# Side-chain swaps in a nanobody against a bacterial thioesterase

The starting design is a nanobody modelled against a thioesterase from Gammaproteobacteria.

Target sequence: MKTTRHHERFPDLEQLRELPVQLDYVIPPEWEDRNGHVNVQFYLALFELGGWKVLEEAGVDEDWFRRHAYSFFDLEHHLHYLAEIRVGERVTTYNRVVGRSAKRFHGMYYIVNKTRGRLAGTLEYISNGVDMNLRRTAPMPDELSRALDRLHAAHQRLSWAPQLCGLMAS

Starting nanobody: EVQLQESGGGLVQAGGSLRLSCAASGSLGFGYLLGWYRQAPGKQREVVAVIISSGVTAYVDSVKGRFTISRDNAKNTVYLQMNSLKPEDTAVYYCNVDDVSKTNKREWGKGTLVTVSS

The two are predicted to dock like this:
Amino acid sequence: MKTTRHHERFPDLEQLRELPVQLDYVIPPEWEDRNGHVNVQFYLALFELGGWKVLEEAGVDEDWFRRHAYSFFDLEHHLHYLAEIRVGERVTTYNRVVGRSAKRFHGMYYIVNKTRGRLAGTLEYISNGVDMNLRRTAPMPDELSRALDRLHAAHQRLSWAPQLCGLMAS
Amino acid sequence: EVQLQESGGGLVQAGGSLRLSCAASGSLGFGYLLGWYRQAPGKQREVVAVIISSGVTAYVDSVKGRFTISRDNAKNTVYLQMNSLKPEDTAVYYCNVDDVSKTNKREWGKGTLVTVSS
Repeated sequence: MKTTRHHERFPDLEQLRELPVQLDYVIPPEWEDRNGHVNVQFYLALFELGGWKVLEEAGVDEDWFRRHAYSFFDLEHHLHYLAEIRVGERVTTYNRVVGRSAKRFHGMYYIVNKTRGRLAGTLEYISNGVDMNLRRTAPMPDELSRALDRLHAAHQRLSWAPQLCGLMAS
Repeated sequence: EVQLQESGGGLVQAGGSLRLSCAASGSLGFGYLLGWYRQAPGKQREVVAVIISSGVTAYVDSVKGRFTISRDNAKNTVYLQMNSLKPEDTAVYYCNVDDVSKTNKREWGKGTLVTVSS
């Protein structure tokens, strides 16, 4: 009988592999704390480096955002630190669309220590859409909202549910 | 394809400052890292500083507080401001880009020599 009830609340690595890889990255030495571990602030950096890739999967790339003068600005993060990551280890990351409103995008980002075969962290997020000309919040252009709805529908068909903190709403 | 061109190396006395520049040509995707690496004589190449596409930076401990990495998005150029230089900072400094979102391919510059005399 399994004794790790907390572990059963998070997806296992096979379930995560049902999502496309967002980031595949080897941890560089400058991310080290004094014990040779990745400092917790760099879990956010992994999200910032790879978290946008899910939008590319929706057919919306960096050039699209520039042409439409639109971007996302993060409002909320909720992190779980589940296993250590060390310098020189390989991480892979995954992004699941949870939902959206007219202006906001809600997702769950997963950080896997590929070297050790462990889910290392999760980051639930709310990102707010911004019109870059007005520098204010704005509804998503239709092409972006339809793309996110397609991704969300695809992610809803996964056999597993994301563990949400219950304190975020899009 | 991204090409990198470094400049700004030279000879400087201990305690002095230099600013390295790295101009990137070509297009970058959404997620990328730009960084400075160095290789001292007889040593392996090591990372010095990185800046990711979001603007977040990280540094090796030996340069924290002395070196600053920054980026000019309009010029597609990354900089390394090196202050309070020590003889131990003597190395060939290389610019590197890893465009994770587009090519997932590292590109390296040719390097620029920094010599810090005591």

Numbering runs sequentially along each chain, not by an antibody scheme. Every structure and effect on binding here comes from computation rather than experiment.

The binder sits mainly against the target's helices. In CDR1, its Phe30 rests on target Trp52, Asp61, Glu62 and Phe65, and its Leu33 on target Tyr25 and Leu49. In CDR2, its Ile52 covers target Ala45, Glu48 and Leu49, its Ser54 hydrogen-bonds to that Glu48, and its Ala58 meets target Phe42. Binder Val47 and Val50 lie against target Glu30, while Val100 in CDR3 reaches target Leu23. Each variant is built on, and compared with, the best design so far: the incumbent.

1. If the incumbent acquires S101N, which way does predicted binding move? Downward. Binder Ser101, in CDR3, only grazes target Lys53 and Glu56, and with asparagine there the model cannot place the binder confidently. The larger amide may fit poorly, though such light contacts explain little.

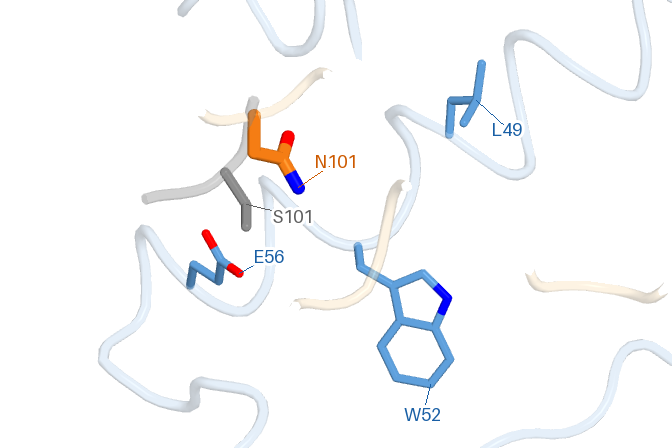
S101N beside target Leu49, Trp52 and Glu56, with the old side chain gray, the new one orange and target residues blue. The close-ups each come from a single predicted structure, whose polar contacts are dashed; the text counts only contacts that most of the models share.

2. Would F30Y+S54G hurt how the binder sticks? Yes, it is predicted to hurt, and no reliable pose emerges. One swap adds a hydroxyl to the ring lying against target Trp52 and Phe65, while the other removes the hydroxyl available to target Glu48. Either could be responsible.

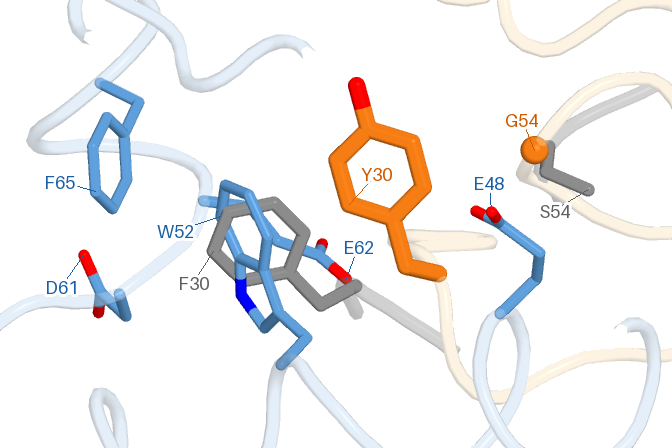
F30Y+S54G with target Glu48, Trp52, Asp61, Glu62 and Phe65.

3. Would D98E be a gain or a loss? A predicted gain, and this variant becomes the incumbent. Binder Asp98, in CDR3, has no lasting contact with the target, whereas Glu98 just reaches target Tyr25. Binder Val56 also settles against target Phe42. The charge is unchanged, so the extra reach may be what helps.

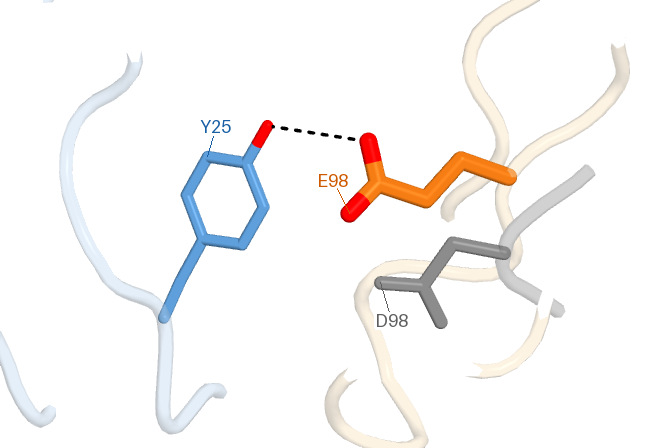
D98E with target Tyr25.

4. Does S53Y leave the target bound more firmly? No, less firmly, the model says. Binder Ser53, in CDR2, makes no consistent contact, and Tyr53 gains a backbone hydrogen bond to target Glu48. However, binder Ser54 stops packing against that glutamate, and binder Phe30 loses target Glu56 and Asp61. The bulky ring may unsettle its neighbours here.

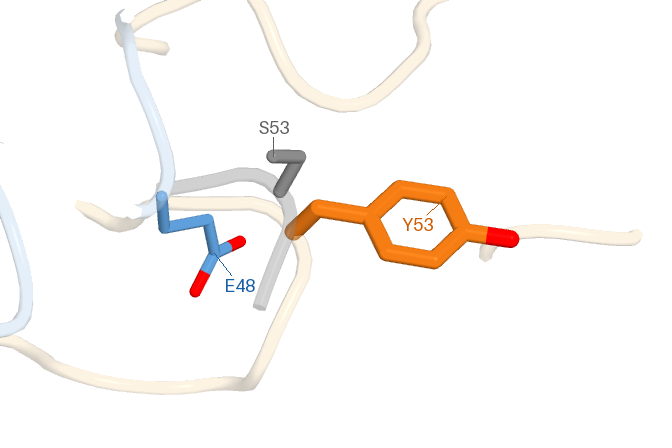
S53Y with target Glu48.

5. Suppose the incumbent takes F30Y alone: where does binding go? Most likely down. Binder Tyr30 keeps target Trp52, Glu56 and Glu62 but gives up Asp61 and Phe65, which phenylalanine reaches. A polar tip seems to suit this partly aromatic patch less well than a plain ring.

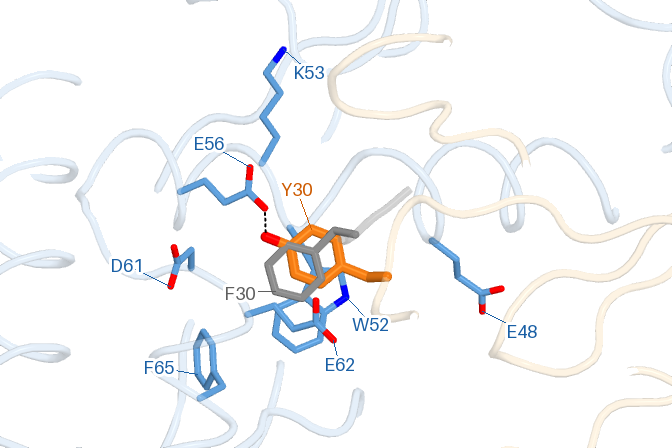
F30Y among target Trp52, Glu56, Asp61, Glu62 and Phe65.

6. Would E98Q weaken the binder's hold? No, likely no real effect, so Glu98 stays. Binder Gln98 brushes target Tyr25 just as glutamate does, and binder Lys102 gains a salt bridge with target Glu56. Together with D98E, this suggests that length matters more than negative charge here.

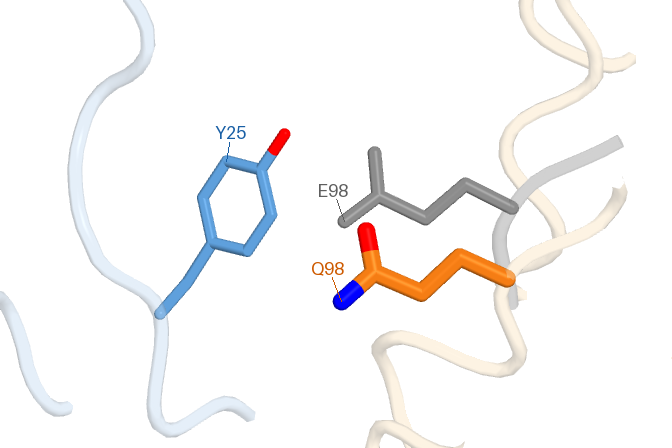
E98Q with target Tyr25.

7. Is I52T+T103G a gain or a loss? A loss in the model, with the pose left uncertain. Binder Ile52 covers target Ala45, Glu48 and Leu49, and threonine is smaller and more polar. Binder Thr103 has no stable target contact, but glycine could loosen CDR3. The swaps arrive together, so neither can take the blame alone.

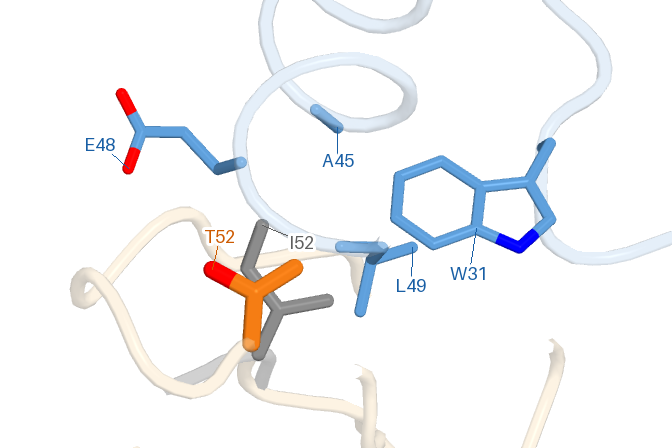
I52T with target Trp31, Ala45, Glu48 and Leu49.

8. Does F30A+A58N give a firmer grip than the incumbent's? No, a far weaker one is predicted, with no dependable placement. Alanine strips away the binder ring that spans target Trp52, Phe65 and nearby acidic residues. Asparagine puts a polar amide where binder Ala58 meets target Glu30 and Phe42. Both plausibly cost nonpolar packing, in unknown shares.

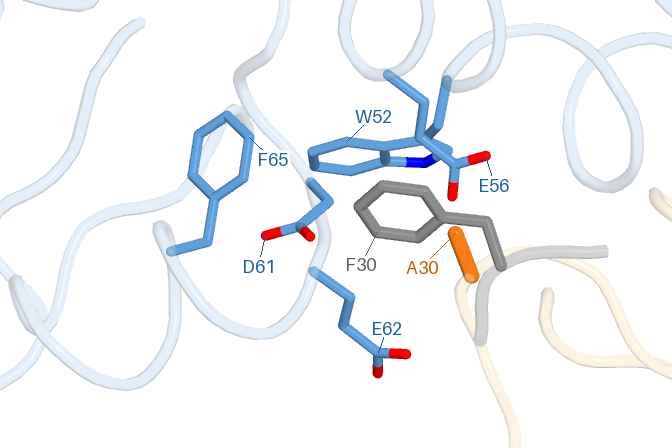
F30A, with the variant laid onto the earlier design's pose, beside target Trp52, Glu56, Asp61, Glu62 and Phe65.

9. With A58V, in which direction would binding move? Probably nowhere, and Ala58 stays. Binder Val58 keeps the contacts with target Glu30 and Phe42. Nearby, binder Val50 loses target Glu30, Ile52 loses target Ala45, and Val56 loses target Phe42. The added bulk may simply trade its neighbours' packing for its own.

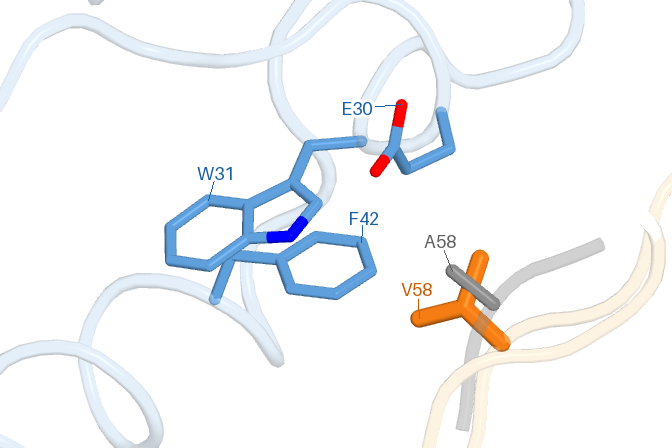
A58V with target Glu30, Trp31 and Phe42.

10. Would G29M hurt binding? Yes, that is the prediction. Binder Gly29, in CDR1, lightly touches target Glu62. Met29 instead lies against target Glu56, while binder Ser54 loses its packing on target Glu48. A nonpolar side chain offers little to an acidic surface, and the loop may need glycine's backbone freedom.

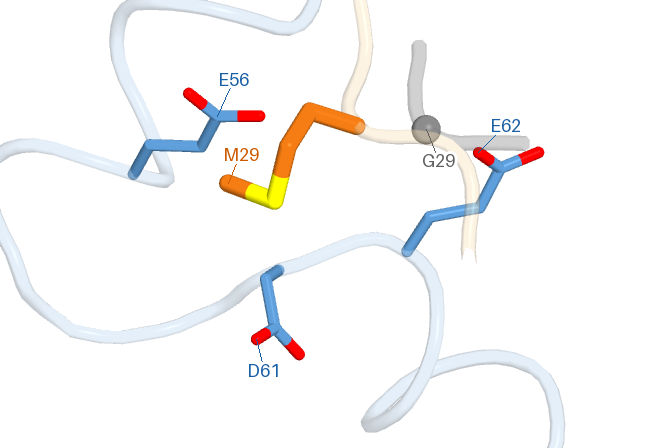
G29M near target Glu56, Asp61 and Glu62.

11. Would G31A count as a gain or a loss? A computed loss. Binder Gly31, also in CDR1, skims target Leu49, and the alanine variant finds no convincing pose. A methyl group beside leucine might seem welcome, but space could be tight, or the loop may need a bend that glycine allows.

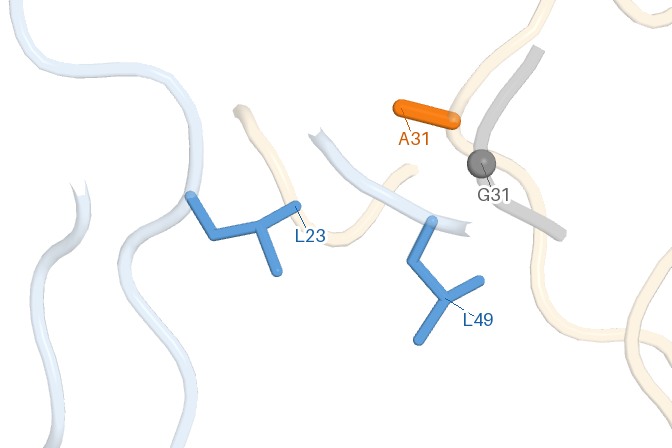
G31A near target Leu23 and Leu49.

12. Is the target held more firmly after L28Y? No, less firmly, by prediction. At this CDR1 position, leucine and tyrosine both make only glancing contact with target Glu62. The ring finds no new partner, and the contacts do not explain the decline.

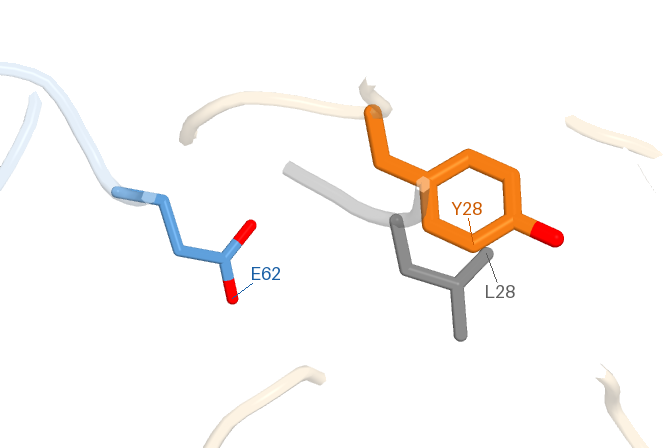
L28Y with target Glu62.

13. If the incumbent acquires S53Y+N104Q, which way does binding go? Upward, most likely, and both swaps are carried forward. Binder Asn104, in CDR3, has no steady partner, but the longer Gln104 hydrogen-bonds to the backbone of target Asp24 and lies against Tyr25. Binder Tyr53 merely brushes target Glu62. Elsewhere, binder Tyr37 packs against and hydrogen-bonds to target Glu30, and binder Ser101 meets target Lys53. Binder Phe30 and Ser54 lose the same contacts as in variant 4. Since S53Y alone fares worse on this same incumbent, N104Q appears to make the difference, although it is never tried without Tyr53.

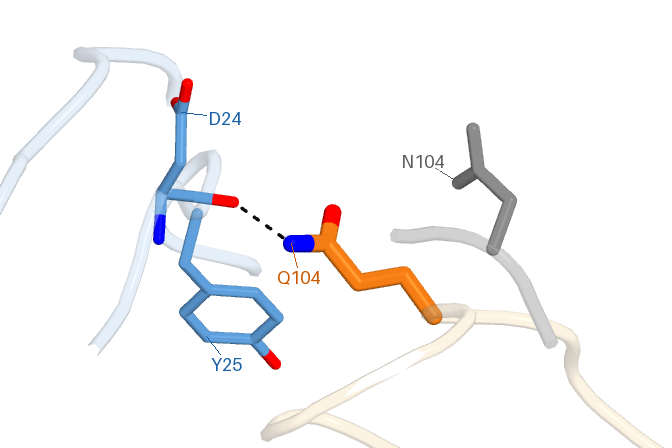
N104Q with target Asp24 and Tyr25.

14. Would E98R+V100S hurt how the binder sticks? Yes, it is predicted to hurt badly, and the pose becomes unreliable. In the incumbent, binder Glu98 now hydrogen-bonds to and packs against target Tyr25, while binder Val100 rests on target Tyr25 and Leu49. Arginine brings bulk and the opposite charge, and serine removes nonpolar surface. Either swap, or both, could disrupt this cluster.

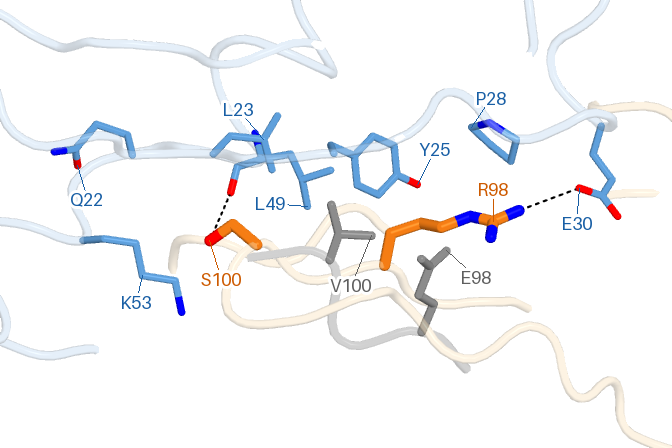
E98R+V100S with target Leu23, Tyr25, Pro28, Glu30, Leu49 and Lys53.

15. Would G29A be a gain or a loss? A large predicted loss. Binder Gly29 still only grazes target Glu62, yet adding a methyl group leaves the binder without a settled pose. Methionine also fares worse here, which points to the loop's shape depending on glycine rather than to a lost contact.

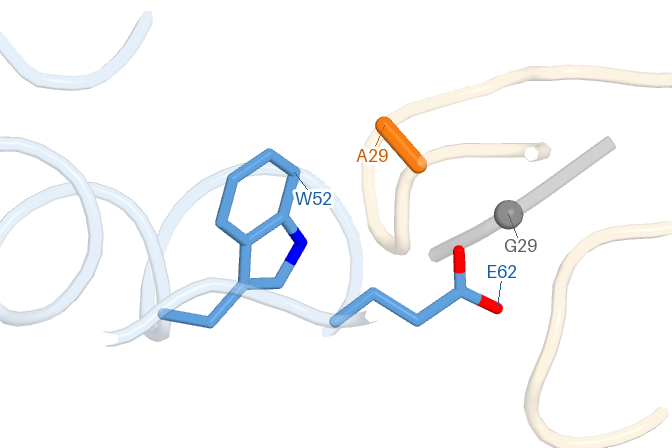
G29A near target Trp52 and Glu62.

16. Does I52T leave the target bound more firmly? Yes, far more firmly in the model, and it becomes the incumbent. Binder Thr52 keeps isoleucine's contacts with target Ala45, Glu48 and Leu49 and adds a hydrogen bond to Glu48. Its methyl and hydroxyl groups seem well matched to this mixed surface. Binder Leu33 picks up target Leu49, binder Arg45 meets target Glu30, and binder Tyr37 shifts its hydrogen bond from target Glu30 to Trp31. The poorer result of variant 7 may therefore reflect T103G, or the absence of Tyr53 and Gln104 at that stage.

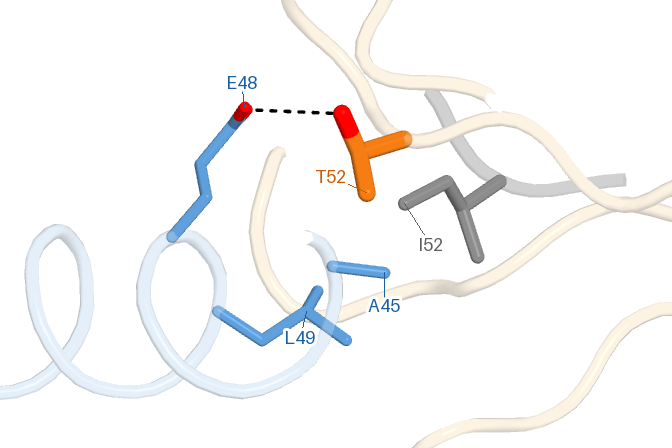
I52T with target Ala45, Glu48 and Leu49.

The best design overall carries I52T+S53Y+D98E+N104Q. It is predicted to bind far better than the starting design, with a confidently modelled interface.

Final nanobody: EVQLQESGGGLVQAGGSLRLSCAASGSLGFGYLLGWYRQAPGKQREVVAVITYSGVTAYVDSVKGRFTISRDNAKNTVYLQMNSLKPEDTAVYYCNVEDVSKTQKREWGKGTLVTVSS

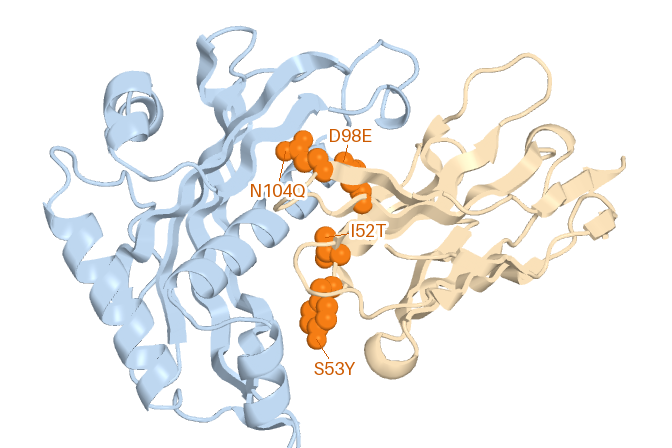
The whole final complex, with the target pale blue, the binder pale orange and side chains that differ from the start as orange spheres.

What does this target want from a binder? Along the helix bearing target Ala45, Glu48 and Leu49, the predictions favor compact side chains that combine packing with hydrogen bonding, as binder Thr52 does with support from Ser54. Target Trp52 is best met by a plain aromatic ring, binder Phe30. Beside target Phe42, a small nonpolar residue at binder position 58 serves, with alanine and valine about equal.

At the strand bearing target Asp24 and Tyr25, the predictions favor polar side chains with enough reach, binder Glu98 and Gln104, flanking the nonpolar Val100. The binder's framework and CDR3 complete the modelled interface: Arg45 and Arg106 form salt bridges with target Glu30, Tyr37 hydrogen-bonds to target Trp31, and Lys102 pairs with target Glu56. No swap tests those residues directly.

The predictions argue against replacing binder Gly29 or Gly31, putting tyrosine at 28 or 30, putting asparagine at 101, or adding Tyr53 without Gln104. The combinations F30A+A58N and E98R+V100S are especially costly in the model. Still, a swap that loses as part of a pair can be worth trying alone, as Thr52 shows.